Reading a nanobody interface, edit by edit

A phenylalanine on a helix sits at the heart of this site on a DUF6968 domain-containing protein from Lysobacter. Around it lies a hydrophobic patch, and beside that runs a strand whose backbone is available for hydrogen bonding.

Target sequence: MWLAERRLRRVAADGSVATVRVRIGQPRTHRDDCVCAVELDSGSGPASRHEIHGVDAWQAIVLAMGFARAMLQAQLRQGHRLLWPDDDEPYALDDLFPSAK

The binder is a 125-residue nanobody that starts as: EVQLVESGGGVVQPGGSLRLSCAASGFTFDLDAMYWYRQAAGIERELIAYIFDESFTYYVDSVKGRFTISRDNSENTMYLQMNSLRAEDTGLYYCARNKEGSFYGSPRASHMDHWGQGTLVTVSS

Predicted structure:
């Protein structure tokens, strides 16, 4: 079960466009910790999925959000551009993942 | 096959610096978090730091401000810059990765599925 999803348009270096979905899963108890899934689905092949373990649901969610940001950052490092679904302007990752620091 | 090879250990005086490297192969390096552990004689391995990318890092309190973890995905290499070294930093330093597809915010050594052989750091006057 997913808690949240973010949909983006990805423009690759070769100009190809894909819809990218980043999903955060509902925290679930797993033995002595808590697990929150993070999934990035770019529509080309299997989705990239990681299980994020925290000591409790709070930590698992916080870490999952950070992991989601890192996965999107990796797309940018590969030369991809990430755009809002109906806008050609690039957006800053800090707009999706504002820091409370 | 997954391989992790540490280098850069040596003997330094207190207050000195060393830079450790971890060369990785056999997996998709840029999609996994990487970990540094250290082990003093007679003690279990303890977490030092981990990194997913340059904006997603963690340090234990005893090294925070003195050690900096980094990675270069084009070289499949992780680094640990150690400054202001102290005698209690002496030990074998290991790089590690956890089971594929998982990430642990409070990792135990048993969560790691691959380890390097370690590189020795000795801090003595």
């Amino acid at each position: 079960m997913w808690l949240a999803e973010r949909r983006l348009r990805r423009v690759a270096a070769d100009g190809s466009v894909a819809t990218v979905r980043v999903r955060i899963g509902q925290p679930r108890t797993h033995r002595d910790d808590c697990v929150c899934a993070v999934e990035l689905d770019s529509g080309s092949g299997p989705a990239s999925r990681h299980e994020i373990h925290g000591v409790d649901a709070w930590q698992a969610i916080v870490l999952a959000m950070g992991f989601a940001r890192a996965m999107l950052q990796a797309q940018l490092r590969q030369g991809h551009r990430l755009l809002w679904p109906d806008d050609d302007e690039p957006y800053a990752l800090d707009d999706l993942f504002p820091s409370a620091k | 096959e997954v391989q992790l090879v540490e280098s850069g250990g040596g003997v330094v005086q207190p207050g000195g610096s060393l830079r450790l490297s971890c060369a990785a192969s056999g997996f998709t390096f840029d999609l996994d978090a990487m970990y540094w552990y250290r082990q003093a004689a007679g003690i279990e391995r303890e977490l030092i730091a981990y990194i997913f990318d340059e904006s997603f890092t963690y340090y234990v309190d005893s090294v925070k401000g003195r050690f900096t973890i980094s990675r270069d995905n084009s070289e499949n290499t992780m680094y640990l810059q150690m400054n202001s070294l102290r005698a209690e930093d002496t030990g074998l330093y290991y790089c590690a990765r956890n089971k594929e597809g998982s990430f642990y915010g409070s990792p135990r050594a048993s969560h790691m599925d691959h380890w390097g052989q370690g590189t020795l750091v000795t801090v003595s006057s």

Every structure and binding change here is a computational prediction, not an observation. Numbering is sequential along each chain, with no antibody scheme.

At the start, the binder's CDR2 loop covers the target's helical face around Phe67 and forms salt bridges to Arg77, while CDR3 pairs with the target strand at Glu51 and His53. Each mutant is built on the running best and compared with it.

1. This mutant combines L31D and F103P. Binder Leu31, in CDR1, grazes target His50 and Phe67, while Phe103, in CDR3, makes backbone hydrogen bonds to target Glu51 and His53 and nestles against Ile52, Leu63 and Phe67. Following these edits, the nanobody is predicted to bind more weakly. No reliable pose emerges, but proline lacks both an aromatic ring and a backbone NH, so it could spoil packing and strand pairing together. The new aspartate may also contribute.

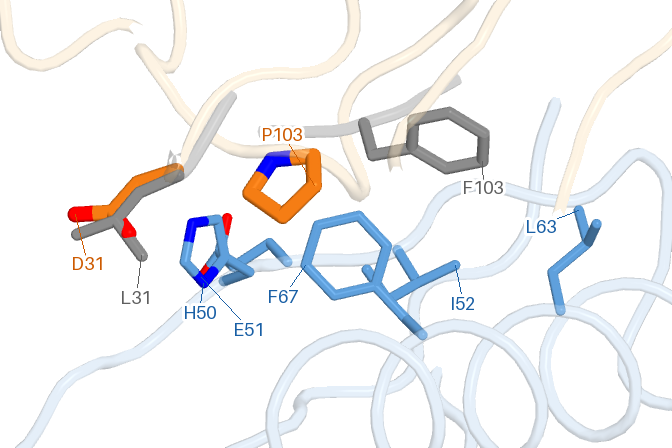
F103P and L31D laid onto the earlier design's pose near target His50, Glu51, Ile52, Leu63 and Phe67, with old side chains gray, new ones orange and target residues blue. These views use one predicted model apiece and draw its polar contacts as dashes; the description keeps to bonds found in a majority of the models.

2. S102R and P107V both alter CDR3, where Ser102 brushes target Glu51 and His53 and Pro107 has no lasting contact. The prediction classes this mutant as affinity-reducing. Its placement is uncertain. Arginine may be too long for the spot, or the loop may miss proline's stiffness.

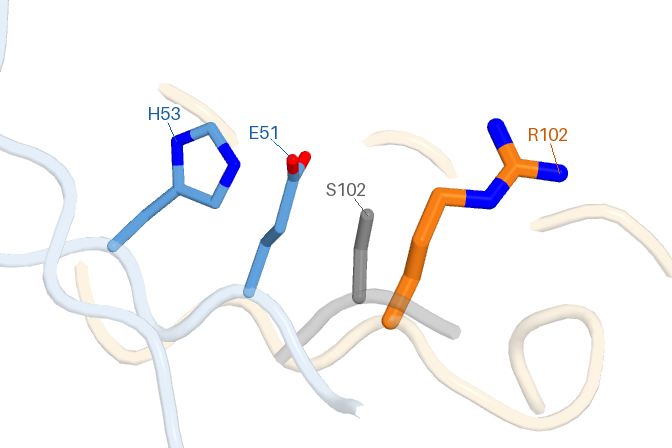
S102R beside target Glu51 and His53.

3. S102T adds a methyl group to that same serine at the edge of target Glu51 and His53. Once it is in the sequence, affinity is expected to be about unchanged. Threonine only skims target His50 and Glu51, so it probably offers little that serine does not.

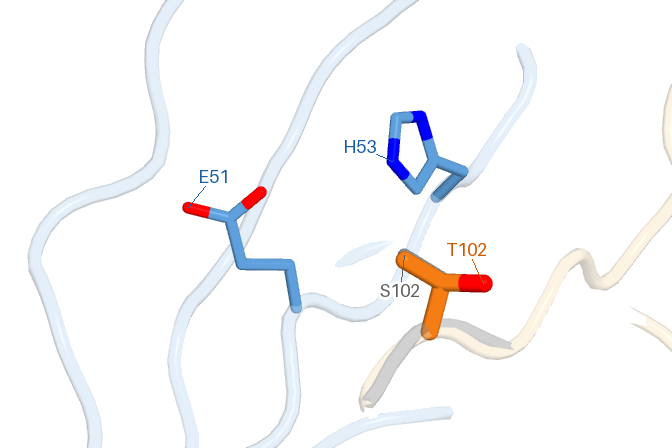
S102T beside target Glu51 and His53.

4. S102Y puts a large aromatic ring in place of the lightly engaged serine. For binding to the target, the edit is predicted to be detrimental. There is no dependable pose to inspect, though with threonine tolerated, excess bulk is a plausible cause.

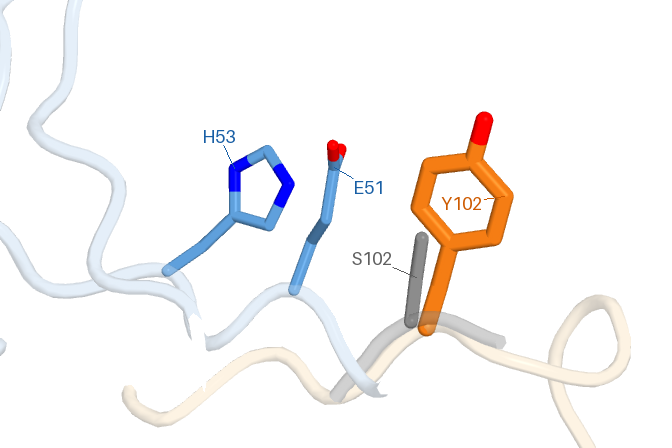
S102Y beside target Glu51 and His53.

5. R108T replaces the CDR3 arginine that forms a salt bridge with target Asp32. With this edit, the binder is predicted to be on par with the running best. Threonine makes no stable contact, and binder Phe56 loses its packing against target Gly66. The salt bridge seems to be worth little, as is common for charge pairs exposed to water.

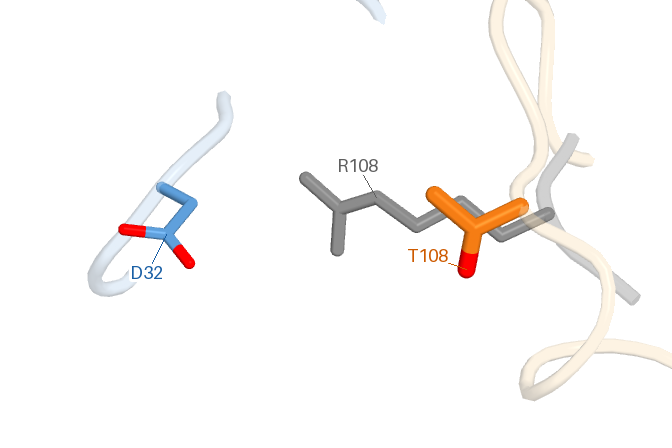
R108T near target Asp32.

6. G101K and S106L enlarge two CDR3 residues. Gly101 bonds backbone to backbone with target Glu51, and Ser106 just reaches target Val55 and Gln59. The modelled interface is about as good as that of the running best. The geometry is unresolved, so contacts cannot explain this tolerance.

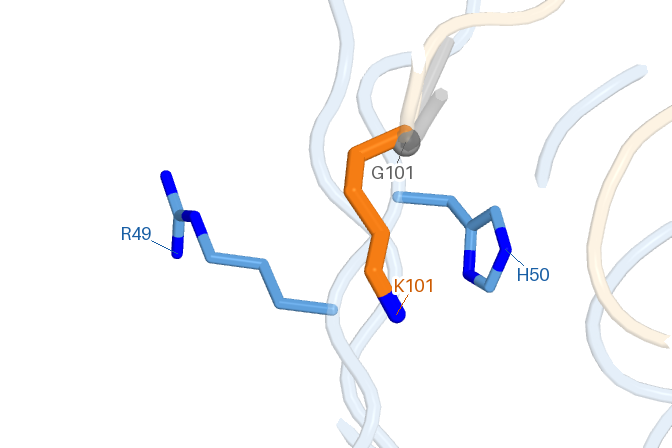
G101K near target Arg49 and His50.

7. S106M changes only the serine on the fringe of target Val55 and Gln59. Following this edit, the nanobody is predicted to bind about as strongly as before. The pose is again unclear, but a serine doing so little may be cheap to replace. The starting design remains the running best.

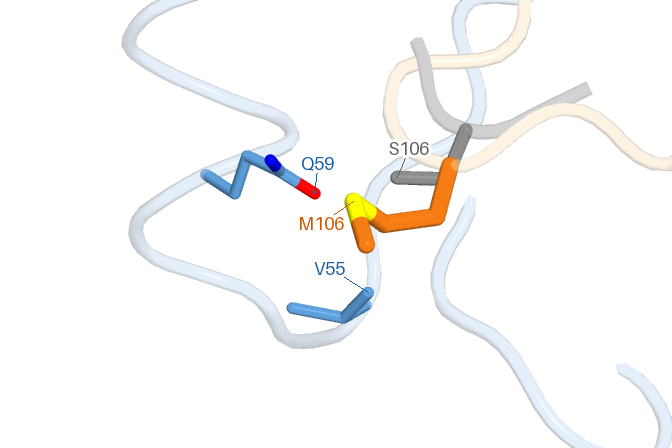
S106M near target Val55 and Gln59.

8. F52V shrinks a CDR2 phenylalanine that rests on target Phe67 and Ala70. The prediction classes this mutant as strongly affinity-enhancing, and it becomes the running best. Val52 keeps the contact with target Phe67, binder Leu31 now settles against target Ala70 and Met71, and binder Ser106 gains a hydrogen bond to target Gln59. The large ring probably props the surfaces apart, whereas a compact hydrophobic side chain lets the other loops seat.

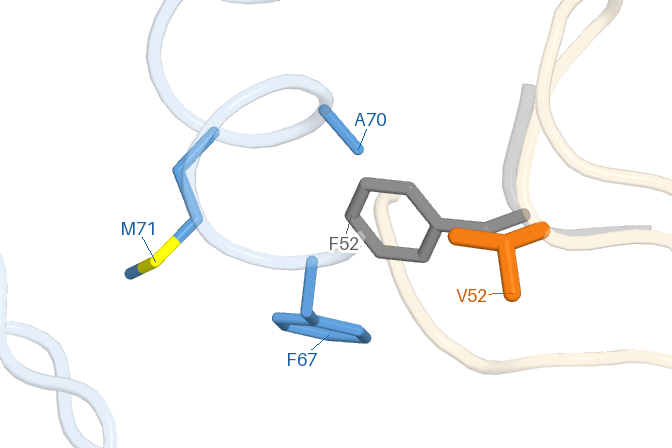
F52V with target Phe67, Ala70 and Met71.

9. F56W comes with R108Y. Binder Phe56, in CDR2, lies across target Leu63, Gly66 and Phe67, and Arg108 pairs with target Asp32. Once both edits are in, affinity is expected to be lower. Tryptophan reaches the same residues as phenylalanine, while tyrosine finds no steady partner. Losing the salt bridge is tolerated in mutant 5, so the bulk of either new ring is the likelier problem.

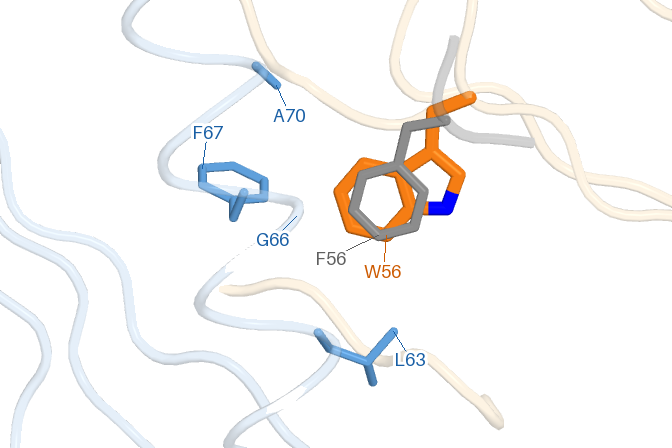
F56W with target Leu63, Gly66, Phe67 and Ala70.

10. S106P replaces the serine that now hydrogen-bonds to target Gln59. For binding, the edit is computed to be detrimental. Proline leans on target Val55 instead, which apparently does not repay the lost bond, and its ring may also strain the loop.

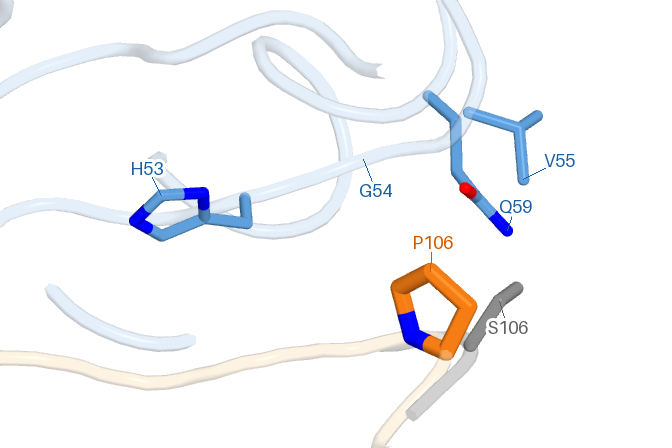
S106P with target His53, Gly54, Val55 and Gln59.

11. G101S and S102H change neighbors along the target strand. Gly101 holds the backbone of target Glu51, and Ser102 makes only glancing contact with target Glu51 and His53. The pair gives a better predicted binder than the running best, and both edits are carried forward. Ser101 keeps the backbone bond, while His102 packs against both target residues and hydrogen-bonds to His53. The side chains may fill out the strand interface, although neither edit can take the credit alone.

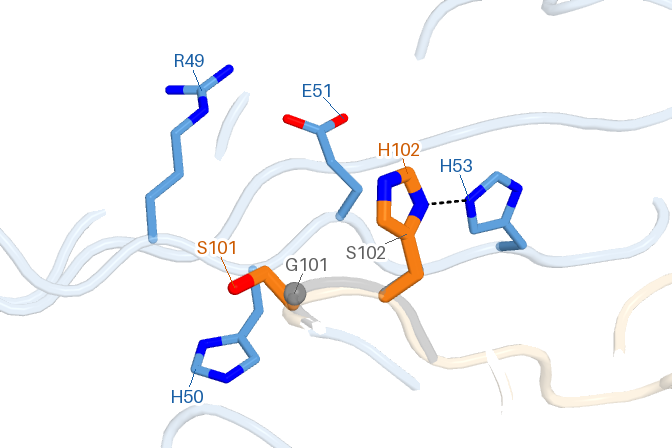
G101S and S102H with target Arg49, His50, Glu51 and His53.

12. L31F and H102R replace the leucine on target Ala70 and Met71 and the histidine on target Glu51 and His53. The modelled interface is far worse than that of the running best. No trustworthy pose results. Phenylalanine could crowd the helix, and arginine at 102 also features in unfavorable mutant 2, but neither edit is isolated.

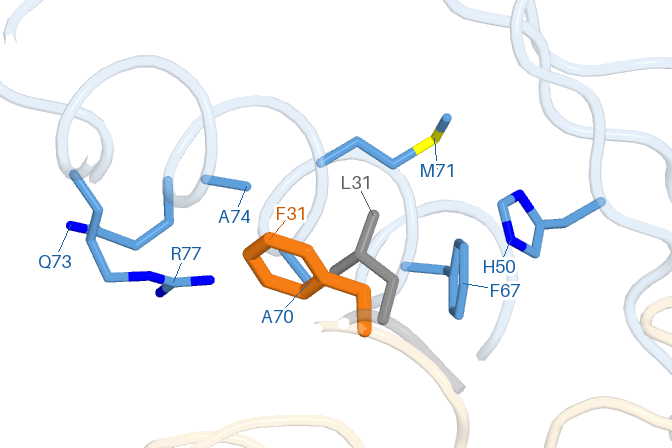
L31F laid onto the earlier design's pose, with target residues including Phe67, Ala70 and Met71.

13. S106P returns, now alongside Ser101 and His102, again replacing the partner of target Gln59. Following this edit, the nanobody is predicted to bind far more weakly. This time it cannot be placed with confidence. A missing hydroxyl and a constrained backbone remain the likely causes.

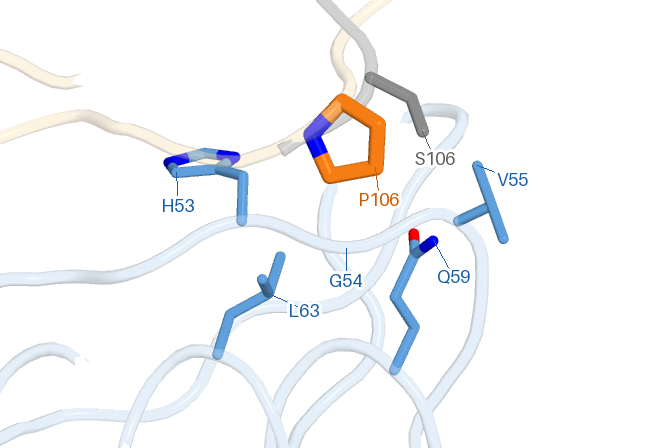
S106P with target His53, Gly54, Val55, Gln59 and Leu63.

14. N98A trims an asparagine at the base of CDR3 that has no persistent contact with the target. The prediction classes this mutant as affinity-enhancing, and the edit is kept. Alanine makes no steady contact either, but binder Ser101 now packs against target His50. The effect is presumably indirect, perhaps through how the loop sits.

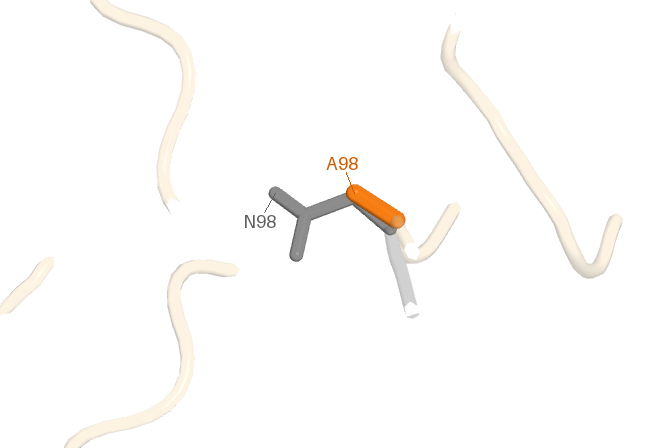
N98A, with no target residue close enough to be drawn.

15. D32Y is paired with G105A. The binder's own Asp32, in CDR1, grazes target His50, and Gly105 makes a backbone hydrogen bond to target His53. Once these edits are in, affinity is expected to be far lower. Tyr32 has no stable partner, and Ala105 keeps the backbone bond. Binder Ser55 gains a hydrogen bond to target Arg69, but Ser101 loses target His50 and Ser106 loses target Gln59. Either the added methyl or the new ring may push CDR3 out of position.

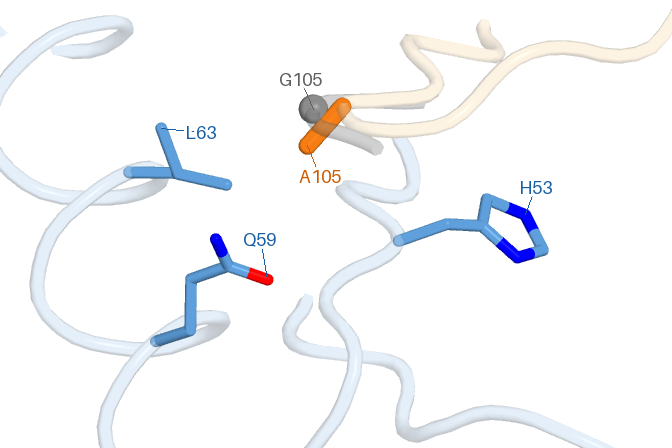
G105A with target His53, Gln59 and Leu63.

16. L31R and Y104L replace the leucine against target Ala70 and Met71 and the CDR3 tyrosine against target His53. For binding, the pair is predicted to be highly detrimental. Arg31 trades the helix contacts for a hydrogen bond, involving backbone, with target His50, while Leu104 still meets target His53. Lost hydrophobic packing at 31 is a plausible cause, though the tyrosine ring may matter too.

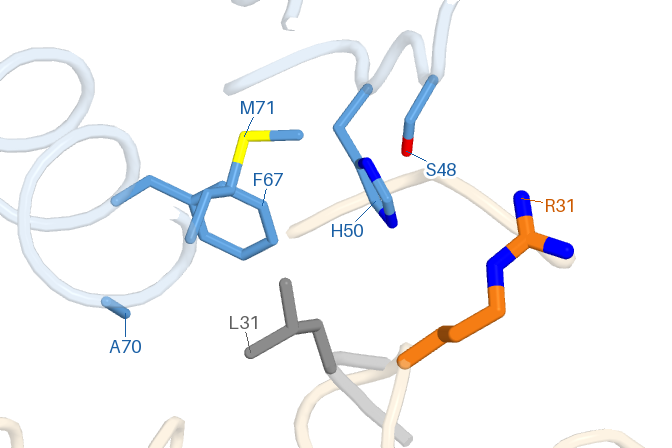
L31R with target Ser48, His50, Phe67, Ala70 and Met71.

17. H102I replaces the histidine that lies against target Glu51 and His53 and hydrogen-bonds to the latter. With this edit, the binder is predicted to be on par with the running best, so His102 stays. Isoleucine touches both target residues only lightly. The histidine's contacts therefore seem dispensable, and the gain in mutant 11 may owe something to Ser101 or simply to a medium-sized residue at 102.

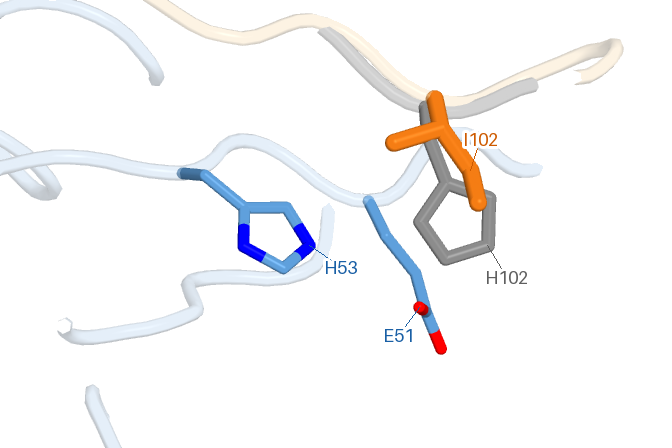
H102I beside target Glu51 and His53.

18. S106L swaps the serine bonded to target Gln59 for leucine. The modelled interface is worse than that of the running best. Leucine rests on target Val55 and gives up the hydrogen bond. Mutants 6 and 7 tolerate hydrophobic residues here before that bond forms, which suggests that serine matters only once it engages Gln59.

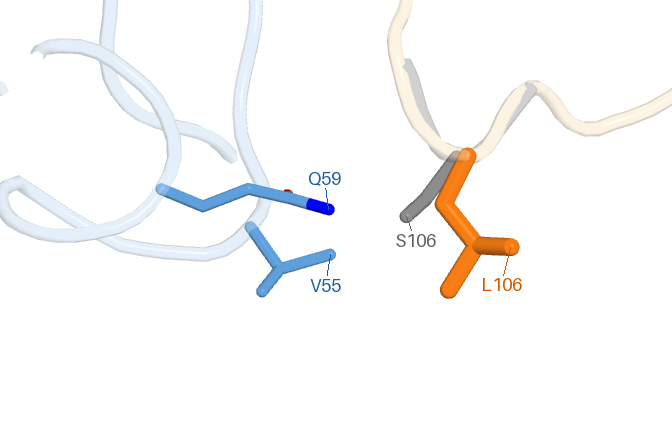
S106L near target Val55 and Gln59.

The overall best is mutant 14, carrying F52V, N98A, G101S and S102H. Its interface is confidently modelled, and it is predicted to bind far better than the start.

Final sequence: EVQLVESGGGVVQPGGSLRLSCAASGFTFDLDAMYWYRQAAGIERELIAYIVDESFTYYVDSVKGRFTISRDNSENTMYLQMNSLRAEDTGLYYCARAKESHFYGSPRASHMDHWGQGTLVTVSS

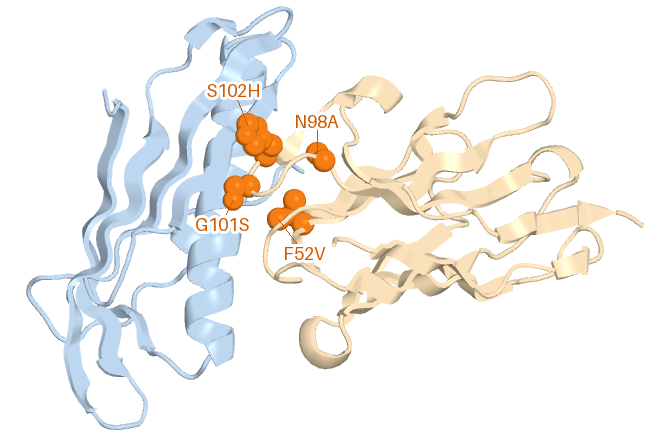
The whole final complex, with the target pale blue, the binder pale orange and side chains that differ from the start as orange spheres.

On the target's helical face, the predictions favor hydrophobic side chains of fitting size: compact Val52 on target Phe67, Leu31 on target Ala70 and Met71, and Phe56 and Phe103 around target Leu63 and Phe67. Binder Asp53 and Glu54 pair with target Arg77, though no mutant tests them, while the salt bridge from binder Arg108 looks optional.

Along the target strand, they favor a CDR3 that pairs backbone to backbone through binder positions 101, 103 and 105, with alanine at 98, a medium-sized residue at 102, and serine at 106 to reach target Gln59. They disfavor phenylalanine at binder position 52, tyrosine at 102, and proline or leucine at 106 once its hydrogen bond is in place. On the less certain evidence of paired edits, they also argue against charge or a ring at 31, arginine at 102, proline at 103, and added bulk at 32, 56 or 105.